# Side-chain changes at a nanobody interface with an ABM domain-containing protein

The site on this ABM domain-containing protein poses a problem of mixed chemistry. Nonpolar side chains from helices and strands lie near charged residues and an accessible stretch of strand backbone, and a binder that displaces water from such a surface must compensate for the hydrogen bonds it breaks.

Target sequence: MKEKLVVVATVIAHQGKEDQLREALLELVSFAKTEPGFVQYDLHVSLERSGEFVFYEIWEDEQSLDLHNNTDSMKAFGAKAGQWIQSVTLNKYKRIS

Starting nanobody: QVQLQESGGGLVQAGGSLRLSCTTSGFTLSIYQLSWFRQAPGEEREFVGAILKIFSLTDYADSVKGRFTISRDNAKNTFYLQMNSLKTEDTAVYYCAAKVRGASLYSGEEDFDYWGQGTQVTVSS

Predicted starting complex, target first:
């Protein structure tokens, strides 16, 4: 069986920009669910650290993830919301259970 | 494997512009962050800017913000550093570096998986 690609992306807002970033991230989630190769794309907020958000994503393969990252919606989000972002981390995983 | 090759360096007068290229080959789908660094003789290597695949997010060192722009051309597997309003302090060897294991926006040079060999930029007064 072909293993899906799991992605965990953490996005941290600049102090004072948490609400603006949250709203923009929520808008992005609806678009991702329409993309080819989409399996799961869930946004989470940290219960412990203000302004920290986590995407839990599942894509069919690396090509599907690459297409997602090159969409106009992702680029438009970056152009609009980049000023509110302190850091972004992205890590890839394979499910083993 | 990923290979990186810088080009486009040279001599330019202060106030001028120059565009550097970082041509990528190999398993380029794995590149999630491309960063530019520079190093002048006798100095530590310094972060210039980065572009992340996610969101096409960019970041720049304060010393170049507003003057330098990073972009990419996926069809050519090439990243660009457009350098405008060049100053003599911008004289350095410029390197591109790629991360293929996770992506983070960093101002330092740590944990990059692949590096190019560098291209010299000399800004004369």
């Amino acid at each position: 069986m072909k293993e899906k690609l799991v992605v965990v992306a953490t996005v941290i807002a600049h102090q004072g920009k948490e609400d603006q970033l949250r709203e923009a991230l929520l808008e992005l989630v609806s678009f991702a669910k329409t993309e080819p190769g989409f399996v799961q794309y869930d946004l989470h907020v940290s219960l412990e650290r203000s302004g920290e958000f986590v995407f839990y994503e599942i894509w069919e393969d690396e090509q599907s993830l690459d297409l997602h990252n090159n969409t106009d919606s992702m680029k438009a989000f970056g152009a609009k919301a980049g000023q509110w972002i302190q850091s972004v981390t992205l890590n890839k995983y394979k499910r083993i259970s | 494997q990923v290979q990186l090759q810088e080009s486009g360096g040279g001599l330019v007068q202060a106030g001028g512009s120059l565009r550097l290229s970082c041509t990528t080959s190999g398993f380029t789908l794995s590149i999630y962050q491309l960063s530019w660094f520079r190093q002048a003789p006798g100095e530590e290597r310094e972060f210039v800017g980065a572009i992340l695949k996610i969101f096409s997010l960019t970041d720049y060192a304060d010393s170049v913000k507003g003057r330098f722009t990073i972009s990419r051309d996926n069809a050519k597997n090439t990243f660009y550093l457009q350098m405008n309003s060049l100053k003599t302090e911008d004289t350095a060897v410029y390197y591109c570096a790629a991360k293929v294991r996770g992506a983070s926006l960093y101002s330092g040079e740590e944990d990059f998986d692949y590096w190019g060999q560098g291209t010299q930029v000399t800004v004369s007064s």

All structures and binding effects described here are computed rather than measured, and may be mistaken. Numbering is sequential along each chain and follows no antibody scheme. Residues belong to the nanobody unless marked as the target's. Each candidate is built from and compared with the current lead, initially the starting nanobody.

## The nonpolar pocket

Changing Phe55 to Trp and Arg101 to Asn gives a better predicted binder. In CDR2, Phe55 sits in a pocket formed by target Leu28, Met74, Phe77 and Ile85. The larger indole keeps these neighbours and also reaches target Val11, Phe55, Gly78 and Val88. In CDR3, Asn101 forms a backbone hydrogen bond with target Lys92, whereas arginine has no stable partner. Fuller packing and added backbone pairing may both contribute, and both changes are carried forward.

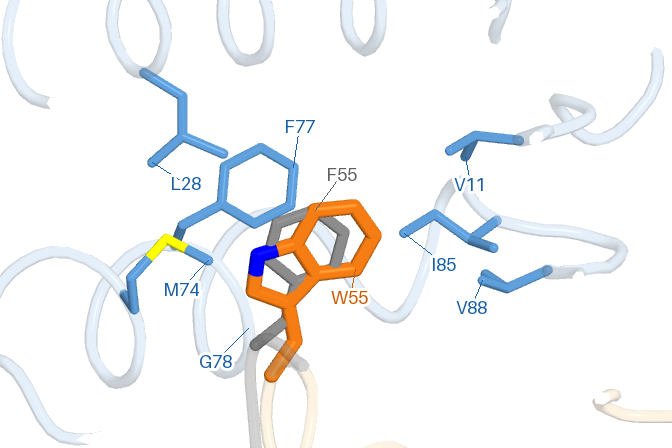
Phe55 to Trp among target Val11, Leu28, Met74, Phe77 and Ile85, with the old side chain gray, the new one orange and target residues blue. Dashes in these pictures mark polar contacts in a single prediction; the text counts only contacts that most of the models share.

With Trp55 to Glu and Ala103 to Val, predicted binding is greatly reduced. The complex cannot be modelled reliably, so the new contacts are unknown. A likely cost is the replacement of a large aromatic ring with a carboxylate, which is difficult to bury among nonpolar residues. Neither change is kept.

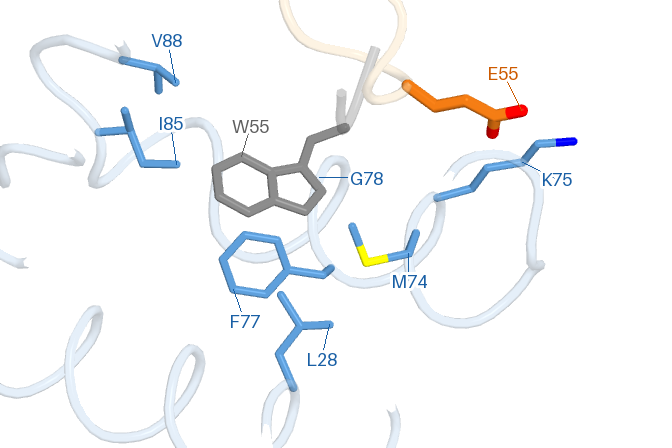
Trp55 to Glu, laid onto the earlier design's pose, near target Leu28, Met74, Phe77 and Ile85.

## The strand edge and neighbouring polar residues

The candidate carrying Ala103 to Val and Ser104 to Thr underperforms in silico and is set aside. Valine retains alanine's backbone hydrogen bond with target Leu90 and adds packing against it, while threonine, like serine, only grazes target Val88 and Thr89. Elsewhere, hydrogen bonds from Tyr32 to target Asn69 and from Asn101 to target Lys92 disappear. Adjacent β-branched residues may alter the fit enough to offset the added packing.

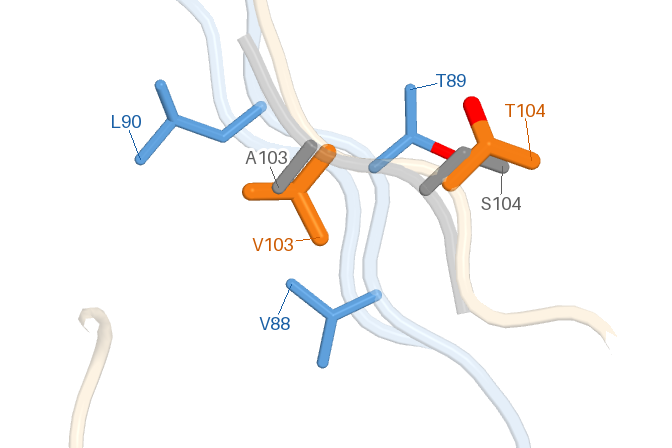
Ala103 to Val and Ser104 to Thr beside target Val88, Thr89 and Leu90.

Lys53 to Leu with Asn101 to Gln is computed to be unfavorable. Lys53 makes a salt bridge with target Asp66 and a hydrogen bond to target Asn70; leucine can supply neither and merely brushes target Asn69. Gln101 also lacks the backbone bond to target Lys92. Either loss could explain the result, and the current lead stands.

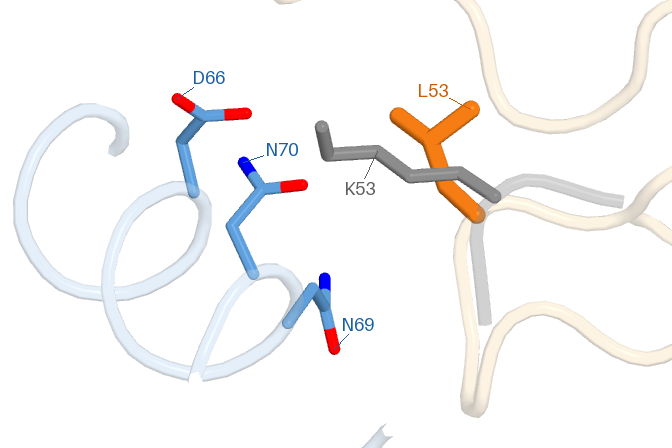
Lys53 to Leu near target Asp66, Asn69 and Asn70.

Changing Tyr32 to Arg and Leu57 to Ala yields a much poorer predicted binder. In CDR1, Tyr32 hydrogen-bonds to target Asn69 and rests against target Leu90 and Lys92, while arginine keeps only a marginal contact with that leucine. Ala57 lies against target Gly78 in place of target Ile85 and Val88, and the nanobody shifts. Lost nonpolar packing and a positive charge near target Lys92 are both plausible costs. The pair is discarded.

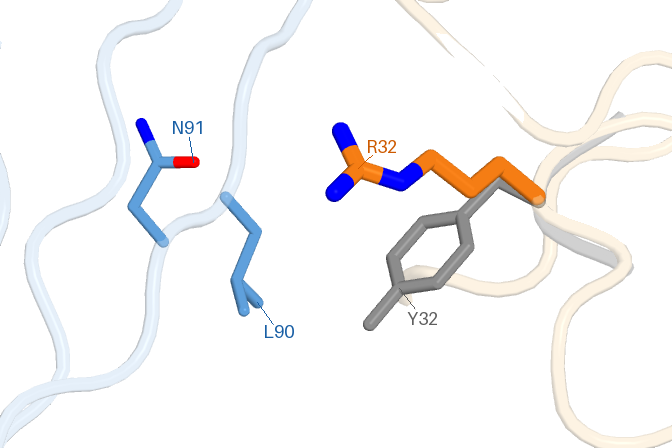
Tyr32 to Arg near target Leu90 and Asn91, with the old binder laid onto the new pose.

With Leu29 to Ala and Tyr32 to Asp, predicted binding is improved. Asp32 trades the tyrosine's contacts for a salt bridge with target Lys92, although it also lies near the like charge of target Glu62. Ala29 gives up leucine's packing on that glutamate, and Ser30 moves its hydrogen bond there from target Asp66. The new charge pair may outweigh the repulsion, but the rearrangement around Ser30 could matter too. This candidate becomes the current lead.

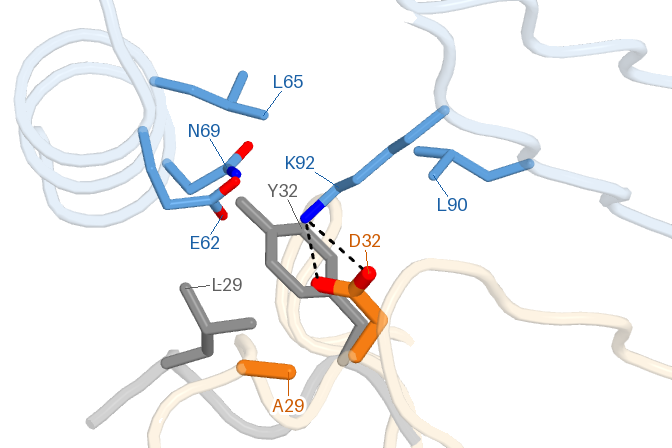
Tyr32 to Asp and Leu29 to Ala with target Glu62, Leu65, Asn69, Leu90 and Lys92.

## CDR3 along the target strand

Gly102 to Met with Ala103 to Tyr is computed to be strongly unfavorable. Methionine packs against target Thr89, where glycine only skims target Leu90, but Tyr103 loses alanine's backbone hydrogen bond with that leucine. Ser30 also releases target Glu62, and Lys53 approaches the like charge of target Lys92. The added bulk appears to disturb strand pairing, and neither change is retained.

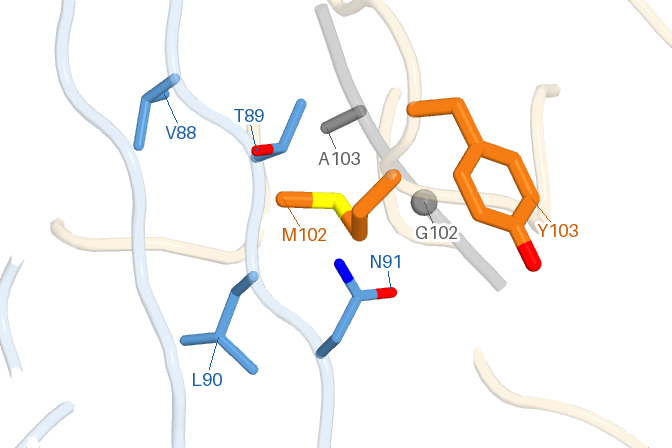
Ala103 to Tyr and Gly102 to Met along target Val88 through Asn91, with the old binder laid onto the new pose.

Changing Asn101 to Glu and Leu105 to Gln reduces predicted binding. In the current lead, Asn101 has only slight contact with target Lys92, and glutamate finds no lasting partner. Gln105 lies against target Ser87 but lacks leucine's backbone hydrogen bond with target Val88. The nanobody shifts and Ser30 parts from target Glu62, so the cost may be spread across the interface. The candidate is dropped.

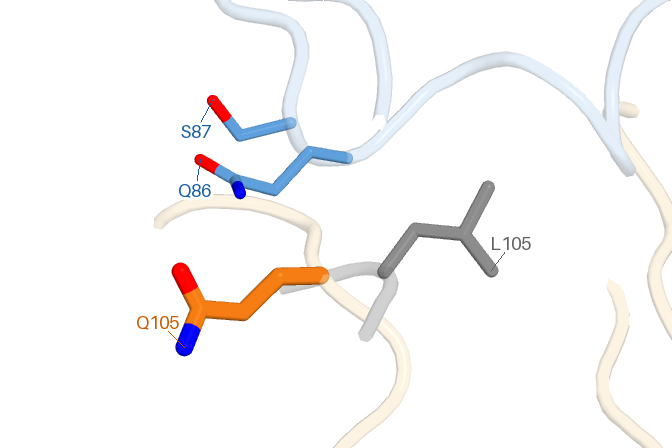
Leu105 to Gln beside target Gln86 and Ser87, with the old binder laid onto the new pose.

The candidate with Gly102 to Met and Leu105 to His underperforms in silico by a wide margin. Met102 turns a glancing contact with target Leu90 into packing, but His105 loses the backbone bond with target Val88, and Leu52 no longer packs there. Added side-chain contact again seems a poor exchange for backbone pairing. The current lead is retained.

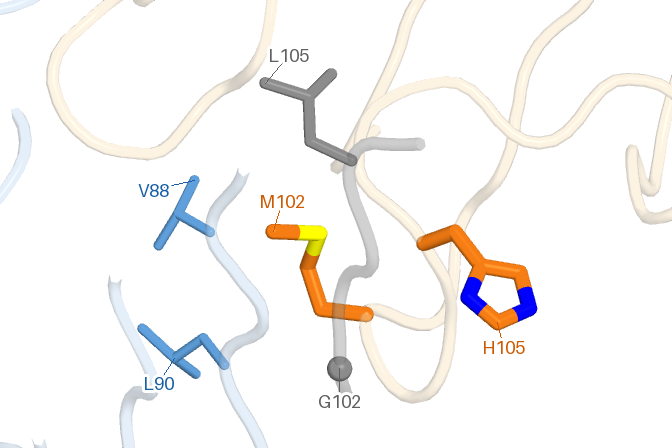
Leu105 to His and Gly102 to Met near target Val88 and Leu90.

## The pocket and its flanks

After Asp32 to Gln and Trp55 to Phe, predicted binding is essentially unchanged. Glutamine gives up the salt bridge with target Lys92, but avoids the like charge of target Glu62 and packs against target Leu90 and Lys92. Phenylalanine keeps the central pocket contacts while losing target Val11, Leu25 and Phe55. New packing by Phe27 and Ala29 on the target helix may help balance these losses. The current lead keeps Asp32 and Trp55.

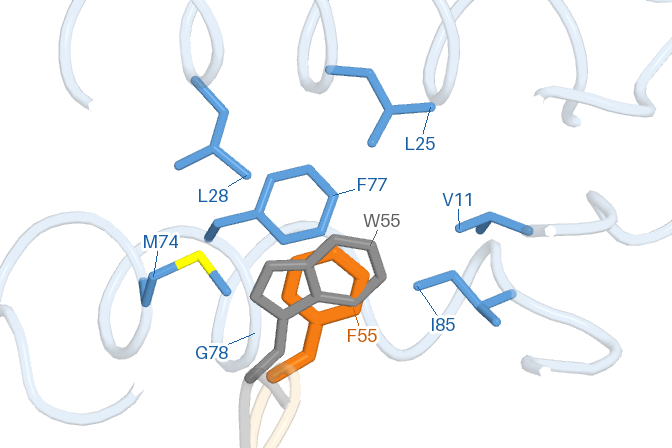
Trp55 to Phe among target Val11, Leu25, Leu28, Met74, Phe77 and Ile85.

Pairing Leu52 to Ala with Trp55 to Phe produces a poorer predicted binder. Alanine loses leucine's contact with target Val88, the smaller ring no longer reaches target Leu25 or Phe55, and Lys53 stops packing against target Asn69. Since phenylalanine is tolerated in the preceding candidate, Ala52 is suspect, though the differing partner changes prevent a firm assignment. Neither change is adopted.

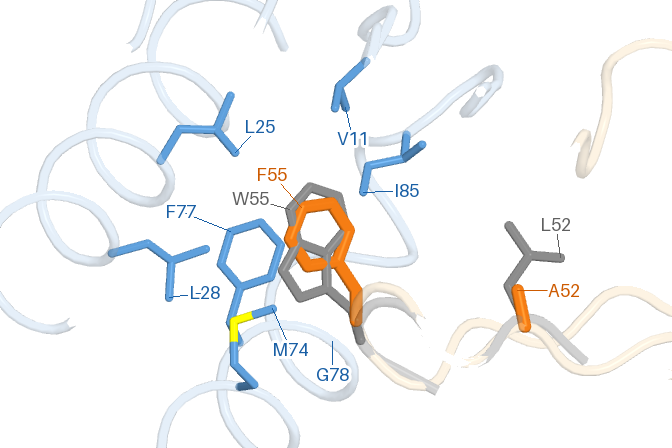
Trp55 to Phe and Leu52 to Ala with target Val11, Leu25, Leu28, Met74, Phe77 and Ile85.

With Asp32 to Ala and Leu52 to His, predicted binding is sharply reduced. Alanine removes the salt bridge to target Lys92, and histidine scarcely reaches target Val88, against which leucine packs. The nanobody repositions, also breaking the salt bridge from Lys53 to target Asp66. Losing these charge pairs together may explain the size of the drop, and the current lead stays.

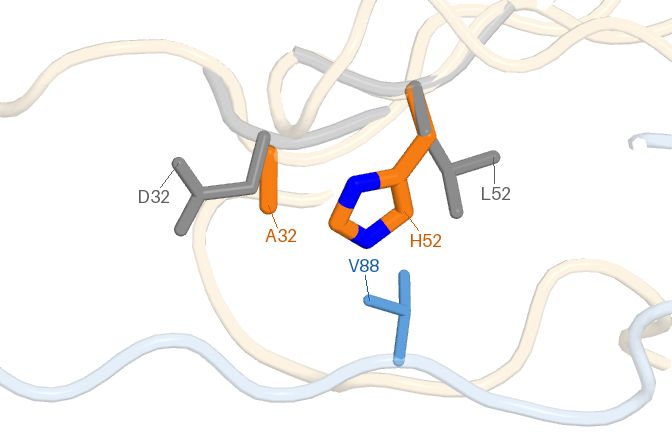
Asp32 to Ala and Leu52 to His with target Val88, the old binder laid onto the new pose.

Trp55 to Val with Tyr106 to Thr gives a far poorer predicted binder and is not kept. Valine touches only target Met74 and Gly78, abandoning most of the surface covered by tryptophan. Neither tyrosine nor threonine at 106 engages the target consistently, so the underfilled pocket is the likelier cause.

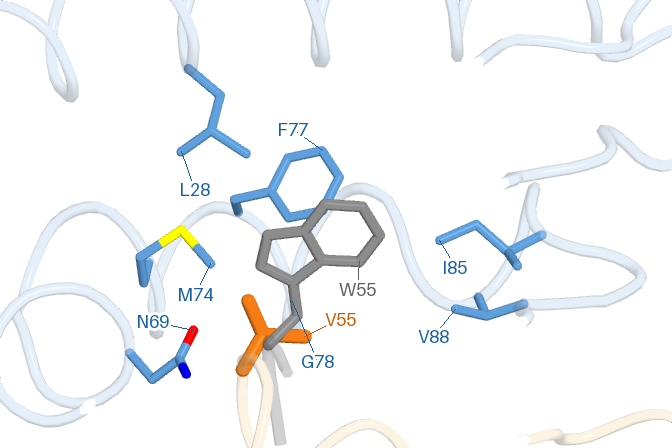
Trp55 to Val amid target Leu28, Met74, Phe77, Gly78 and Ile85.

## The strand and adjoining CDR2 contacts

The candidate carrying Tyr106 to Asp and Ser107 to Leu outperforms the current lead in silico. Aspartate forms a hydrogen bond to target Ser87, where tyrosine has no stable contact; a short carboxylate is a natural partner for a serine hydroxyl. Ser104 gains packing on target Thr89 and Leu105 on target Val88, while Leu52 loosens from that valine. Position 107 has no persistent contact before or after, so its role is unexplained. Both changes are carried forward.

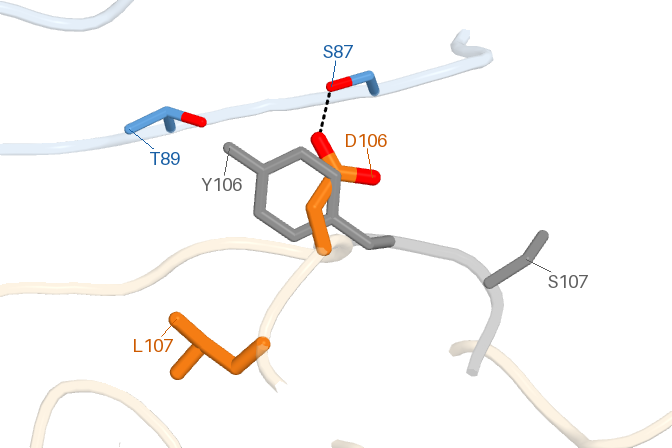
Tyr106 to Asp and Ser107 to Leu near target Ser87 and Thr89.

Leu52 to Asp with Ser104 to Tyr is computed to be highly unfavorable. In the current lead, Leu52 lightly touches target Val88, and Ser104 packs against and hydrogen-bonds to target Thr89. No dependable arrangement emerges for the candidate. Tyrosine might crowd the strand, or aspartate might put charge beside nonpolar surface. Both are discarded.

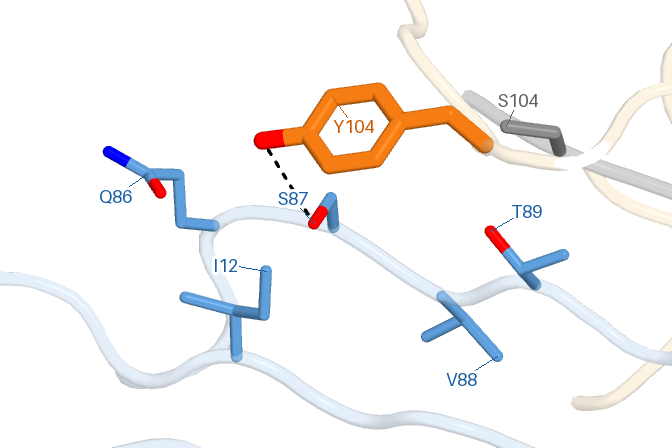
Ser104 to Tyr with target Ile12, Gln86, Ser87, Val88 and Thr89.

Changing Ile54 to Leu and Ala103 to His greatly reduces predicted binding. Isoleucine's packing against target Leu90 gives way to glancing contacts, although His103 preserves the backbone bond and adds packing on target Val88 and Leu90. Hydrogen bonds from Ser30 to target Glu62 and from framework Arg72 to target Asn70 are lost, suggesting that altered shape here disturbs the fit elsewhere. The current lead stands.

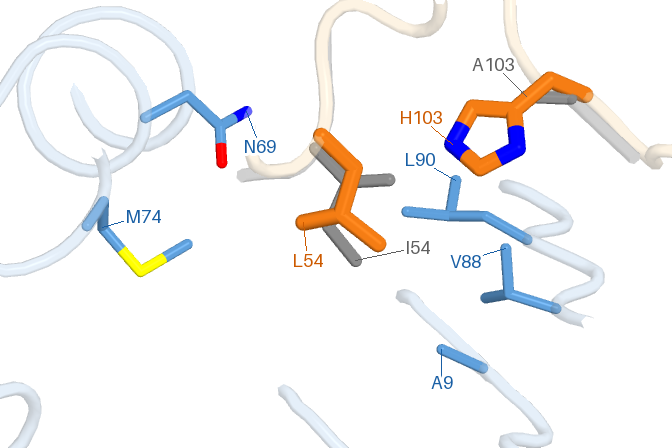
Ala103 to His and Ile54 to Leu near target Ala9, Asn69, Met74, Val88 and Leu90.

With Trp55 to Met and Ala103 to Tyr, the nanobody is a much poorer predicted binder. It cannot be placed on the target with confidence, so contacts offer no direct explanation. Flexible methionine may fill the pocket less well than the indole, and tyrosine may again disrupt backbone pairing with target Leu90. Neither change is kept.

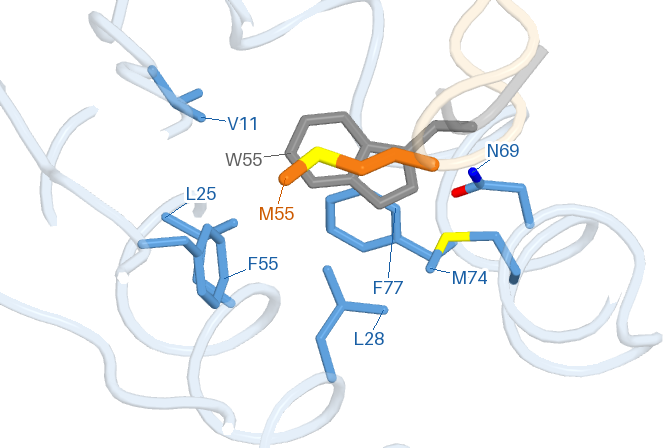
Trp55 to Met with target Val11, Leu25, Leu28, Phe55, Met74 and Phe77.

## The whole interface

The best design overall carries Leu29 to Ala, Tyr32 to Asp, Phe55 to Trp, Arg101 to Asn, Tyr106 to Asp and Ser107 to Leu. It is a far better predicted binder than the starting nanobody, and its interface is modelled with confidence.

Final sequence: QVQLQESGGGLVQAGGSLRLSCTTSGFTASIDQLSWFRQAPGEEREFVGAILKIWSLTDYADSVKGRFTISRDNAKNTFYLQMNSLKTEDTAVYYCAAKVNGASLDLGEEDFDYWGQGTQVTVSS

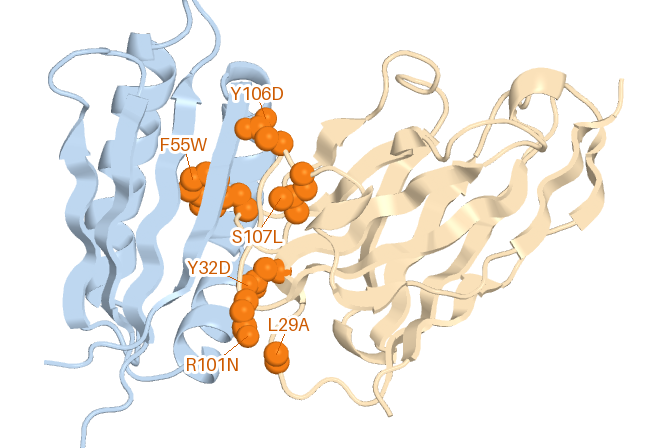
The final complex, with the target pale blue, the binder pale orange and side chains that differ from the start as orange spheres.

Because every candidate pairs two changes, preferences at single positions remain inferences. The predictions favor a large aromatic residue at 55 in the target's nonpolar pocket: tryptophan reaches most widely, and phenylalanine can be tolerated. Along the target strand, they favor backbone pairing from Ala103 and Leu105, small residues at 102 through 104, and a hydrogen-bond acceptor such as Asp106 beside target Ser87.

Around this core, they favor aliphatic side chains at 52, 54 and 57, Lys53 opposite target Asp66, and aspartate or glutamine at 32 beside target Lys92. Ser30 and framework Arg72 and Asn74 supply further hydrogen bonds. The predictions argue against a small or charged residue in the pocket, arginine or alanine at 32, and added bulk at 102 through 104, even when that bulk creates new packing.